# Mutational analysis of a nanobody against a TetR-family regulator

The target is a TetR-family transcriptional regulator from Corynebacterium.

Target sequence: MSKSGLIYHFPTRHELLIDCHKLCAERWEEELIGLSGGKTAEQLSPRQRYRATLESMGKNDPLIELLMSIHSQSHPDFQEVWKDVDRRWIPDPAGEDASVVLAMVIANGLWVHDHLTGRPLPPQRRRALIDVALGHLAE

Starting nanobody, numbered sequentially along the chain: QVQLVESGGGLVQAGGSLRLSCAASGIIVSSFSMAWYRQDPGKQRALVARILRAGSTYYDDSVKGRFTISRDNAKNTVHLQMNSLKPEDTAVYYCNARKYSKEENYWGQGTQVTVSS

Folding the sequences together gives this model.
Amino acid sequence: MSKSGLIYHFPTRHELLIDCHKLCAERWEEELIGLSGGKTAEQLSPRQRYRATLESMGKNDPLIELLMSIHSQSHPDFQEVWKDVDRRWIPDPAGEDASVVLAMVIANGLWVHDHLTGRPLPPQRRRALIDVALGHLAE
Amino acid sequence: QVQLVESGGGLVQAGGSLRLSCAASGIIVSSFSMAWYRQDPGKQRALVARILRAGSTYYDDSVKGRFTISRDNAKNTVHLQMNSLKPEDTAVYYCNARKYSKEENYWGQGTQVTVSS
Repeated sequence: MSKSGLIYHFPTRHELLIDCHKLCAERWEEELIGLSGGKTAEQLSPRQRYRATLESMGKNDPLIELLMSIHSQSHPDFQEVWKDVDRRWIPDPAGEDASVVLAMVIANGLWVHDHLTGRPLPPQRRRALIDVALGHLAE
Repeated sequence: QVQLVESGGGLVQAGGSLRLSCAASGIIVSSFSMAWYRQDPGKQRALVARILRAGSTYYDDSVKGRFTISRDNAKNTVHLQMNSLKPEDTAVYYCNARKYSKEENYWGQGTQVTVSS
């Protein structure tokens, strides 16, 4: 394959994993756009972005999405892929608003609960807990 | 080099129909979030319709039930079927292709739609 003056680049395992993370991050941002009526982050207020994020995190995602999110913490190259989405949809990354922080913690718990505990929440209870988290975004 | 070329705009009487087309080159439309935006004089572009990679569609409330966005992957085109047109639909319409993982955001040149009363 390789000849003098001609280099054919094959993806490494690391490059392939970066592309997997990019695909997952794109799928997540498309979900957020869908929850926002087709609007992109720049068309939304910070509150509207938080609402979309809470709704997304509160649903019961397939296990593979959780595993990819956890795997993203294993290397800075993977983390950087997800930070682009985070920067657009979570405008207060420093956690300055205690009510928003609490809402996000509740949403993170909802996001992982069924997979980590093996005790699926009934849909009505899951919805009620999402509504609790959304209540902390009220003015 | 990426190009989005809109066609199908023009002058039409209220109640009529138009079909806008966006022919793409340099990208594969099925790999992008595709949208139609409109721009009124002195205003920012506003979302009219979006079709996501997975095929889900979204519409501004003012056009729901009248407009339909669709994608033809074989022809690498995106369409906006505009029915029951109203004078307030008069604007320049832009095709947009966006992919978030590489910060790609492409726009067509726009096509004028004018709806006479």

All structures and binding outcomes described here are computational predictions, not experimental measurements.

## 1. Arg53 to Thr

Mutating Arg53 to Thr in CDR2 gives a candidate that outperforms the starting nanobody in silico. Threonine gives up a salt bridge with target Glu26, keeps the packing and backbone hydrogen bond to target Glu30, and adds a side-chain hydrogen bond there. A compact residue may suit this helical surface better than a long one. This candidate becomes the current lead.

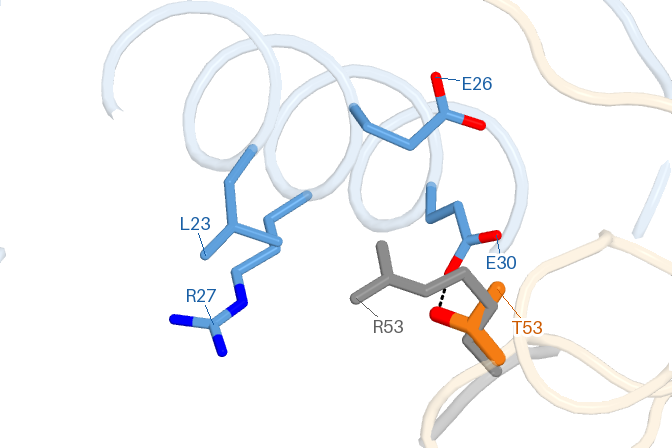
Arg53 to Thr, with the old side chain gray, the new one orange and target Leu23, Glu26, Arg27 and Glu30 blue. Each close-up shows one of several predicted models, with close polar atoms joined by dashes; some don't hold up in repeat predictions, and the text doesn't count them.

## 2. Ser33 to Asn and Leu52 to Trp

Together, Ser33 to Asn in CDR1 and Leu52 to Trp in CDR2 are expected to reduce affinity sharply. In the current lead, Leu52 rests against target Glu30 and Ser33 grazes it, whereas the candidate cannot be placed reliably. Tryptophan may be too bulky, although its effect is not isolated.

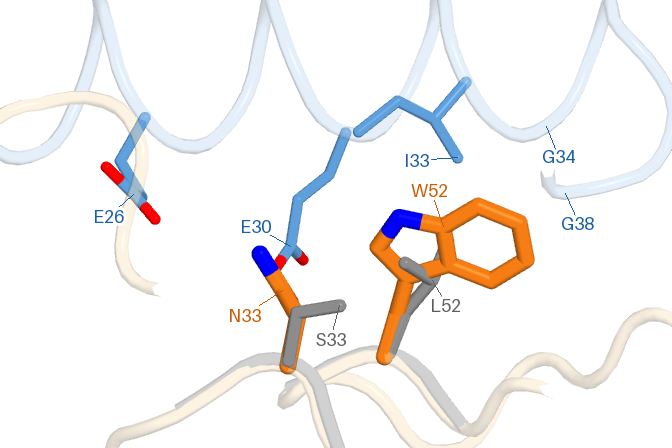
Ser33 to Asn and Leu52 to Trp, overlaid on the earlier pose near target Glu30, Ile33 and Gly34.

## 3. Arg98 to Tyr and Glu103 to Lys

With Arg98 to Tyr and Glu103 to Lys in CDR3, the candidate outperforms the current lead in silico. Position 98 trades a salt bridge with target Glu42 for a hydrogen bond to Glu29 and packing against Glu29, Ile33 and Thr40. Lys103 makes no stable contact. Binder Tyr100 loses contacts with target Glu26, Ile33 and Thr40 but reaches Ala25, while binder Tyr37 meets target Gln43.

Relief of repulsion may contribute, since Arg98 lies near target Arg88 and Glu103 near target Asp84 before the change. Both mutations are carried forward.

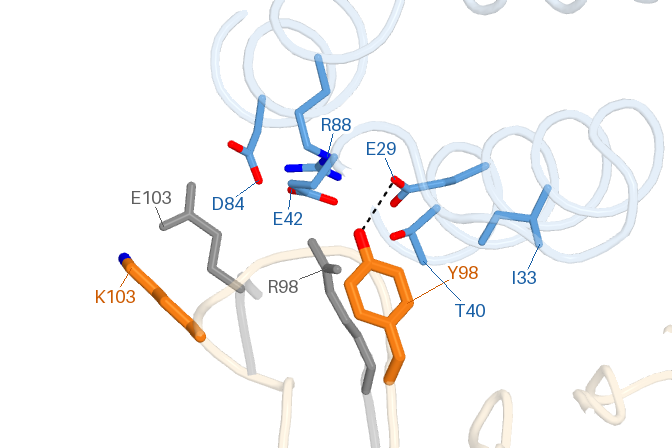
Arg98 to Tyr and Glu103 to Lys, with target Glu29, Ile33, Thr40, Glu42, Asp84 and Arg88.

## 4. Arg50 to Leu

Arg50 to Leu in CDR2 underperforms the current lead by a wide margin in silico. Arginine lies against Gly38 in a target loop and hydrogen-bonds to its backbone. Leucine's side chain cannot form that bond, which may be why no dependable binding mode emerges.

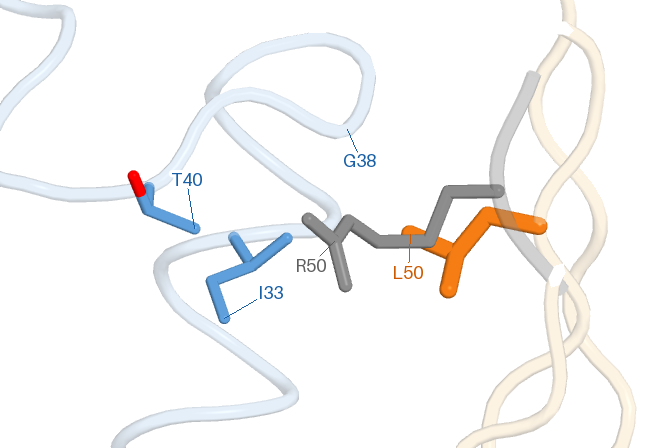
Arg50 to Leu beside target Ile33, Gly38 and Thr40.

## 5. Thr53 to Ser and Ser101 to His

Predicted affinity is essentially unchanged by Thr53 to Ser with Ser101 to His. Ser53 keeps both hydrogen bonds to target Glu30 but loses the packing. In CDR3, His101 replaces marginal contacts with a hydrogen bond to target Glu42 and packing against Glu42 and Arg88. These additions bring no net benefit, and neither mutation is kept.

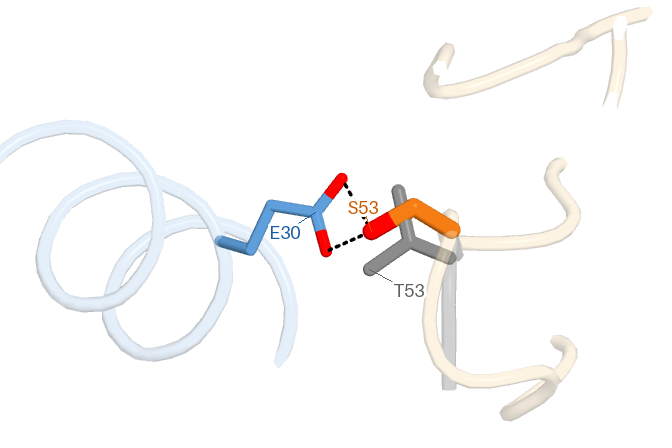
Thr53 to Ser next to target Glu30.

## 6. Arg50 to Met and Leu52 to Asn

Combining Arg50 to Met with Leu52 to Asn is expected to reduce affinity greatly. No reliable complex is obtained. Methionine cannot donate arginine's hydrogen bond to target Gly38, and asparagine puts a polar group where leucine meets target Glu30. Given candidate 4, losing Arg50 could be enough.

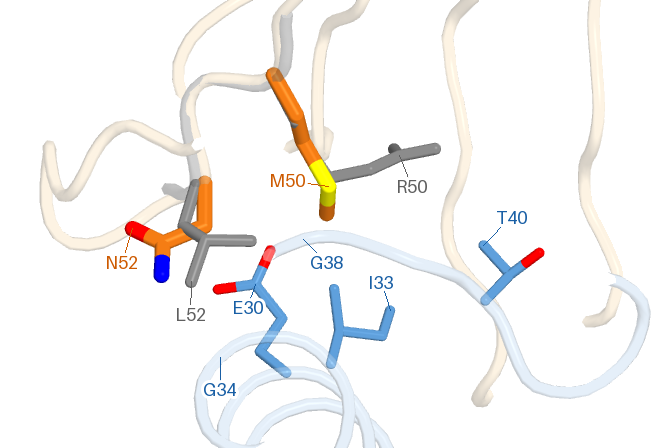
Arg50 to Met and Leu52 to Asn, overlaid on the earlier pose near target Glu30 and Gly38.

## 7. Arg50 to Gln and Lys102 to His

The candidate carrying Arg50 to Gln and Lys102 to His underperforms severely in silico. Its placement on the target is uncertain. Because Lys102 in CDR3 only brushes target Glu42, the likelier cause is disruption of the Arg50 contact with target Gly38, which a shorter, neutral amide apparently cannot maintain.

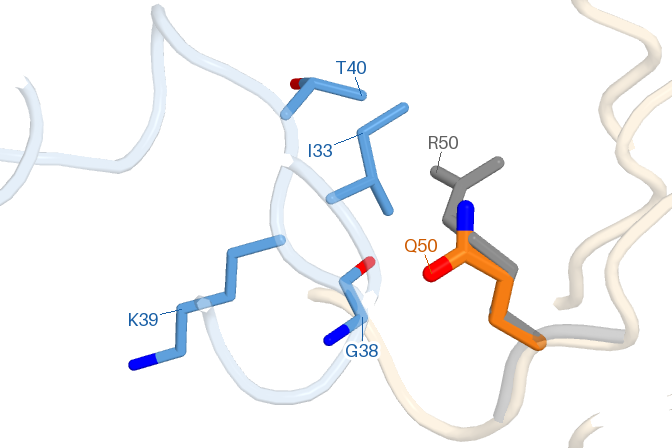
Arg50 to Gln, overlaid on the earlier pose near target Gly38, Lys39 and Thr40.

## 8. Tyr98 to Leu and Lys102 to Trp

Tyr98 to Leu with Lys102 to Trp is expected to enhance affinity. The pose shifts, and Leu98 gives up tyrosine's contacts, merely grazing target Glu26 and Thr40. Trp102 settles against target Lys22 and Leu23, whose aliphatic portions plausibly suit an aromatic ring.

Binder Tyr100 recovers its backbone hydrogen bond to target Glu26 and its packing against Thr40, and hydrogen-bonds to Glu42. It leaves target Ala25, and binder Tyr37 leaves target Gln43. The gain may reflect this whole rearrangement, and both mutations enter the current lead.

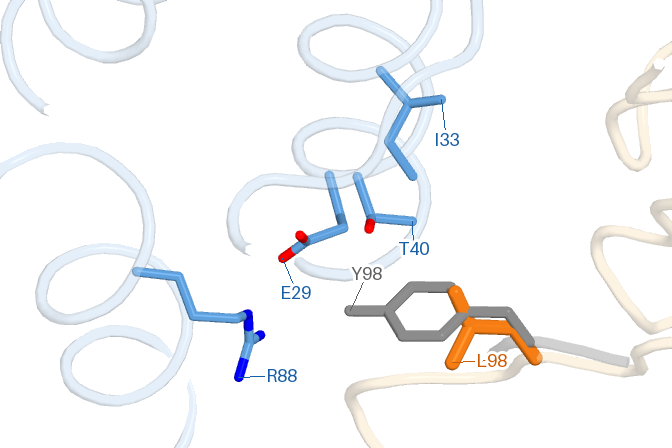
Tyr98 to Leu among target Glu29, Ile33, Thr40 and Arg88.

## 9. Leu98 to Arg and Lys99 to Arg

Leu98 to Arg and Lys99 to Arg leave the candidate about level with the current lead in silico. Two marginal CDR3 contacts become a salt bridge from Arg98 to target Glu42 and packing of Arg99 against target Glu26. Losses may offset this: binder Tyr100, despite extra packing, loses its hydrogen bond to Glu42, and binder Leu47 and Arg50 no longer pack against target Gly38. The pair is not adopted.

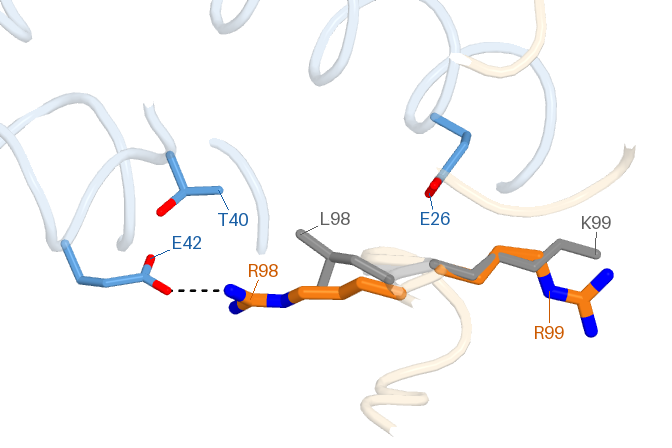
Leu98 to Arg and Lys99 to Arg, with target Glu26, Thr40 and Glu42.

## 10. Thr53 to Ala

Thr53 to Ala makes little difference to predicted affinity. Only the backbone hydrogen bond to target Glu30 survives, suggesting that threonine's advantage over arginine owes more to its size than to its hydroxyl. Thr53 stays.

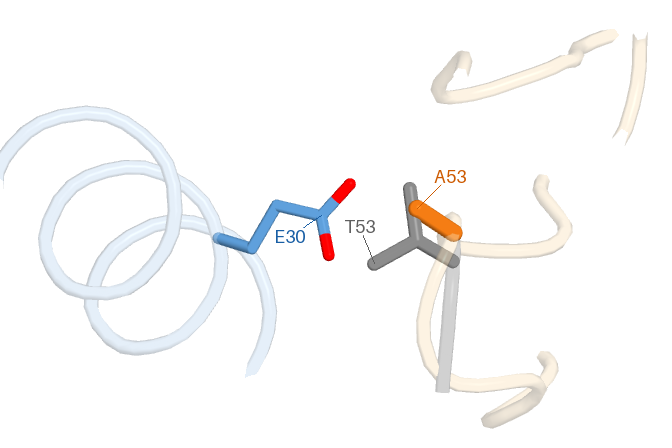
Thr53 to Ala beside target Glu30.

## 11. Leu52 to Phe

On its own, Leu52 to Phe underperforms the current lead in silico. The ring extends the contact from target Glu30 to Ile33 and Gly34, but binder Leu47 loses its packing against target Lys39, as does binder Arg50 against target Gly38. The extra bulk may disturb the fit against this loop.

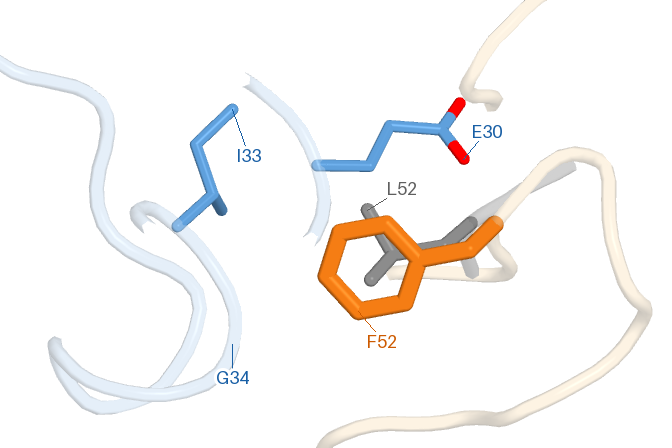
Leu52 to Phe beside target Glu30, Ile33 and Gly34.

## 12. Trp102 to Phe

Trp102 to Phe performs much like the current lead in silico. Phenylalanine also covers target Lys22 and Leu23, although binder Ser101 loses its hydrogen bond to the Lys22 backbone. A smaller ring appears sufficient, but Trp102 is retained.

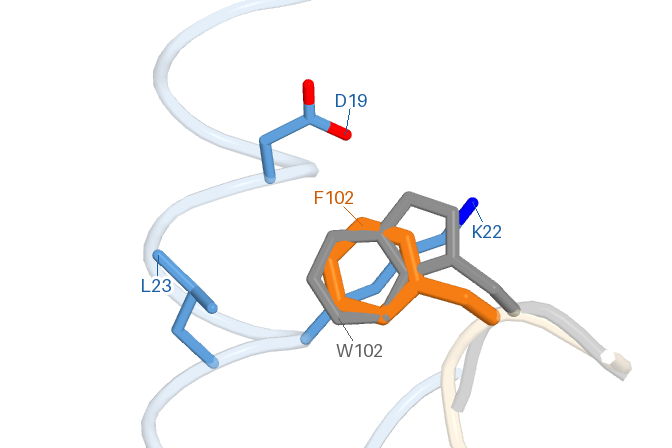
Trp102 to Phe near target Asp19, Lys22 and Leu23.

## 13. Ser33 to Lys and Thr53 to Arg

Pairing Ser33 to Lys with Thr53 to Arg is expected to reduce affinity. Lys33 turns a glancing contact into salt bridges with target Glu26 and Glu30, and Arg53 replaces threonine's side-chain hydrogen bond with another bridge to Glu30. However, binder Leu47 and Arg50 lose packing against target Gly38, and binder Ser101 against target Glu26. Charge complementarity seems not to repay the cost of accommodating these long side chains.

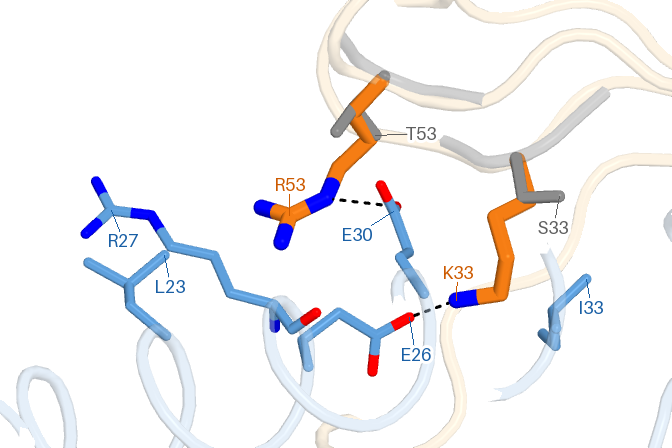
Ser33 to Lys and Thr53 to Arg near target Glu26, Glu30 and Ile33.

## 14. Ser101 to Ala

Expected affinity holds steady with Ser101 to Ala. The serine hydroxyl's hydrogen bonds to target Lys22 and Glu26 disappear, while packing against both and the backbone hydrogen bond to Glu26 persist. Binder Tyr37 gains a hydrogen bond to target Gln43. The hydroxyl appears dispensable, though the current lead keeps it.

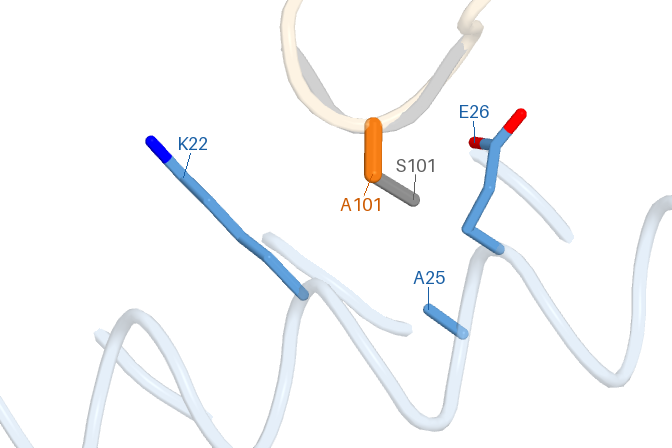
Ser101 to Ala with target Lys22, Ala25 and Glu26.

## 15. Tyr58 to Phe

Tyr58 to Phe in CDR2 roughly matches the current lead in silico. Either ring lies over target Gly34, Gly37 and Gly38, where the absence of side chains probably lets a flat surface approach the backbone. Tyr58 remains.

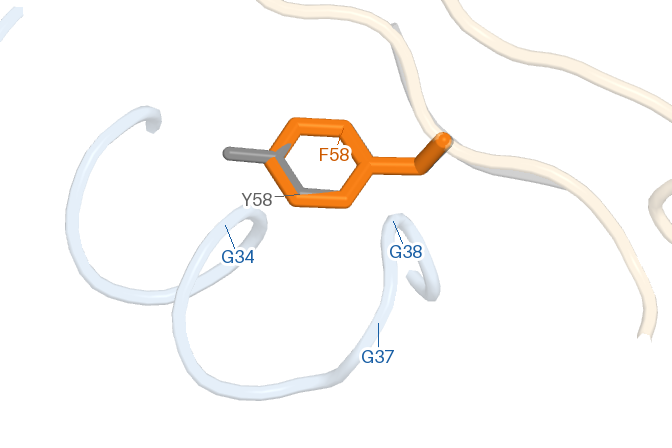
Tyr58 to Phe beside target Gly34, Gly37 and Gly38.

## 16. Leu52 to Val and Thr53 to Leu

With Leu52 to Val and Thr53 to Leu, the candidate underperforms in silico. Both residues still touch target Glu30, and position 53 loses only its side-chain hydrogen bond. Alanine loses that bond without penalty, so the contacts do not explain this result.

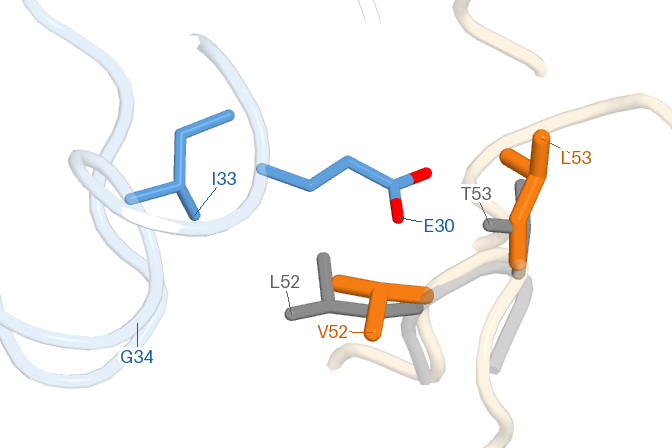
Leu52 to Val and Thr53 to Leu near target Glu30, Ile33 and Gly34.

## 17. Phe32 to Tyr

Phe32 to Tyr in CDR1 is neutral in silico. Neither residue contacts the target consistently, so the added hydroxyl has no evident partner there. The mutation is not kept.

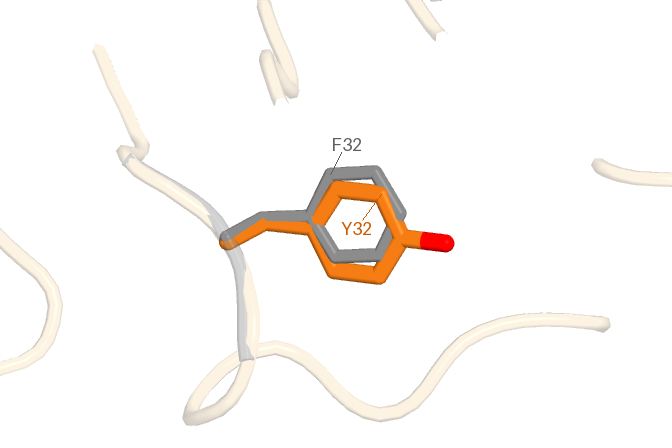
Phe32 to Tyr, with no target residue close enough to be drawn.

## 18. Arg50 to Thr and Trp102 to Asp

Arg50 to Thr together with Trp102 to Asp is expected to reduce affinity. Thr50 preserves the hydrogen bond to target Gly38 but not the packing. Asp102 exchanges aromatic contact with target Lys22 and Leu23 for a salt bridge to Lys22. Binder Ser101 also loses hydrogen bonds to the target backbone, and binder Tyr100 leaves target Thr40. Polar contacts seem a poor substitute for the lost packing, although neither mutation is isolated.

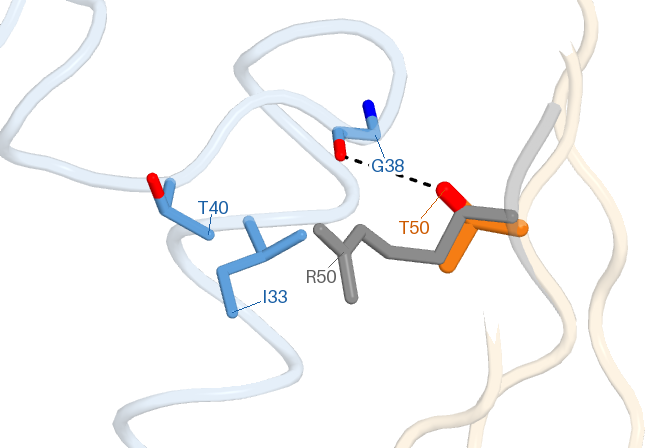
Arg50 to Thr beside target Ile33, Gly38 and Thr40.

## The resulting design and the target's preferences

Candidate 8 is the best design overall and far outperforms the starting nanobody in silico. It carries Arg53 to Thr, Arg98 to Leu, Lys102 to Trp and Glu103 to Lys. Its interface is predicted with confidence and includes a salt bridge from binder Lys103 to target Asp84.

Final sequence: QVQLVESGGGLVQAGGSLRLSCAASGIIVSSFSMAWYRQDPGKQRALVARILTAGSTYYDDSVKGRFTISRDNAKNTVHLQMNSLKPEDTAVYYCNALKYSWKENYWGQGTQVTVSS

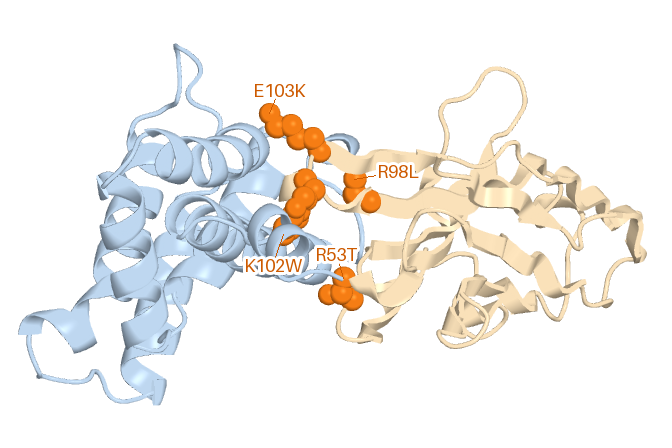
The final complex, with the target pale blue, the binder pale orange and side chains that differ from the start as orange spheres.

Around the target's Gly38 loop, the predictions favor binder Arg50 for its combined hydrogen bond and packing, accompanied by framework Leu47 and an aromatic ring at position 58. Against target Glu30, they favor leucine at binder position 52 and a small residue (Thr, Ser or Ala) at 53.

In CDR3, the favored arrangement has Tyr100 spanning target Glu26, Glu29, Thr40, Glu42 and Arg88, Ser or Ala at 101, and Trp or Phe at 102 over target Lys22 and Leu23. Lysine at 103 complements target Asp84, although it is never tested alone.

The predictions argue against replacing Arg50, enlarging position 52, or placing long basic residues at both 33 and 53. On this largely acidic surface, extra salt bridges bring no predicted gain when they come at the expense of packing against the target loop.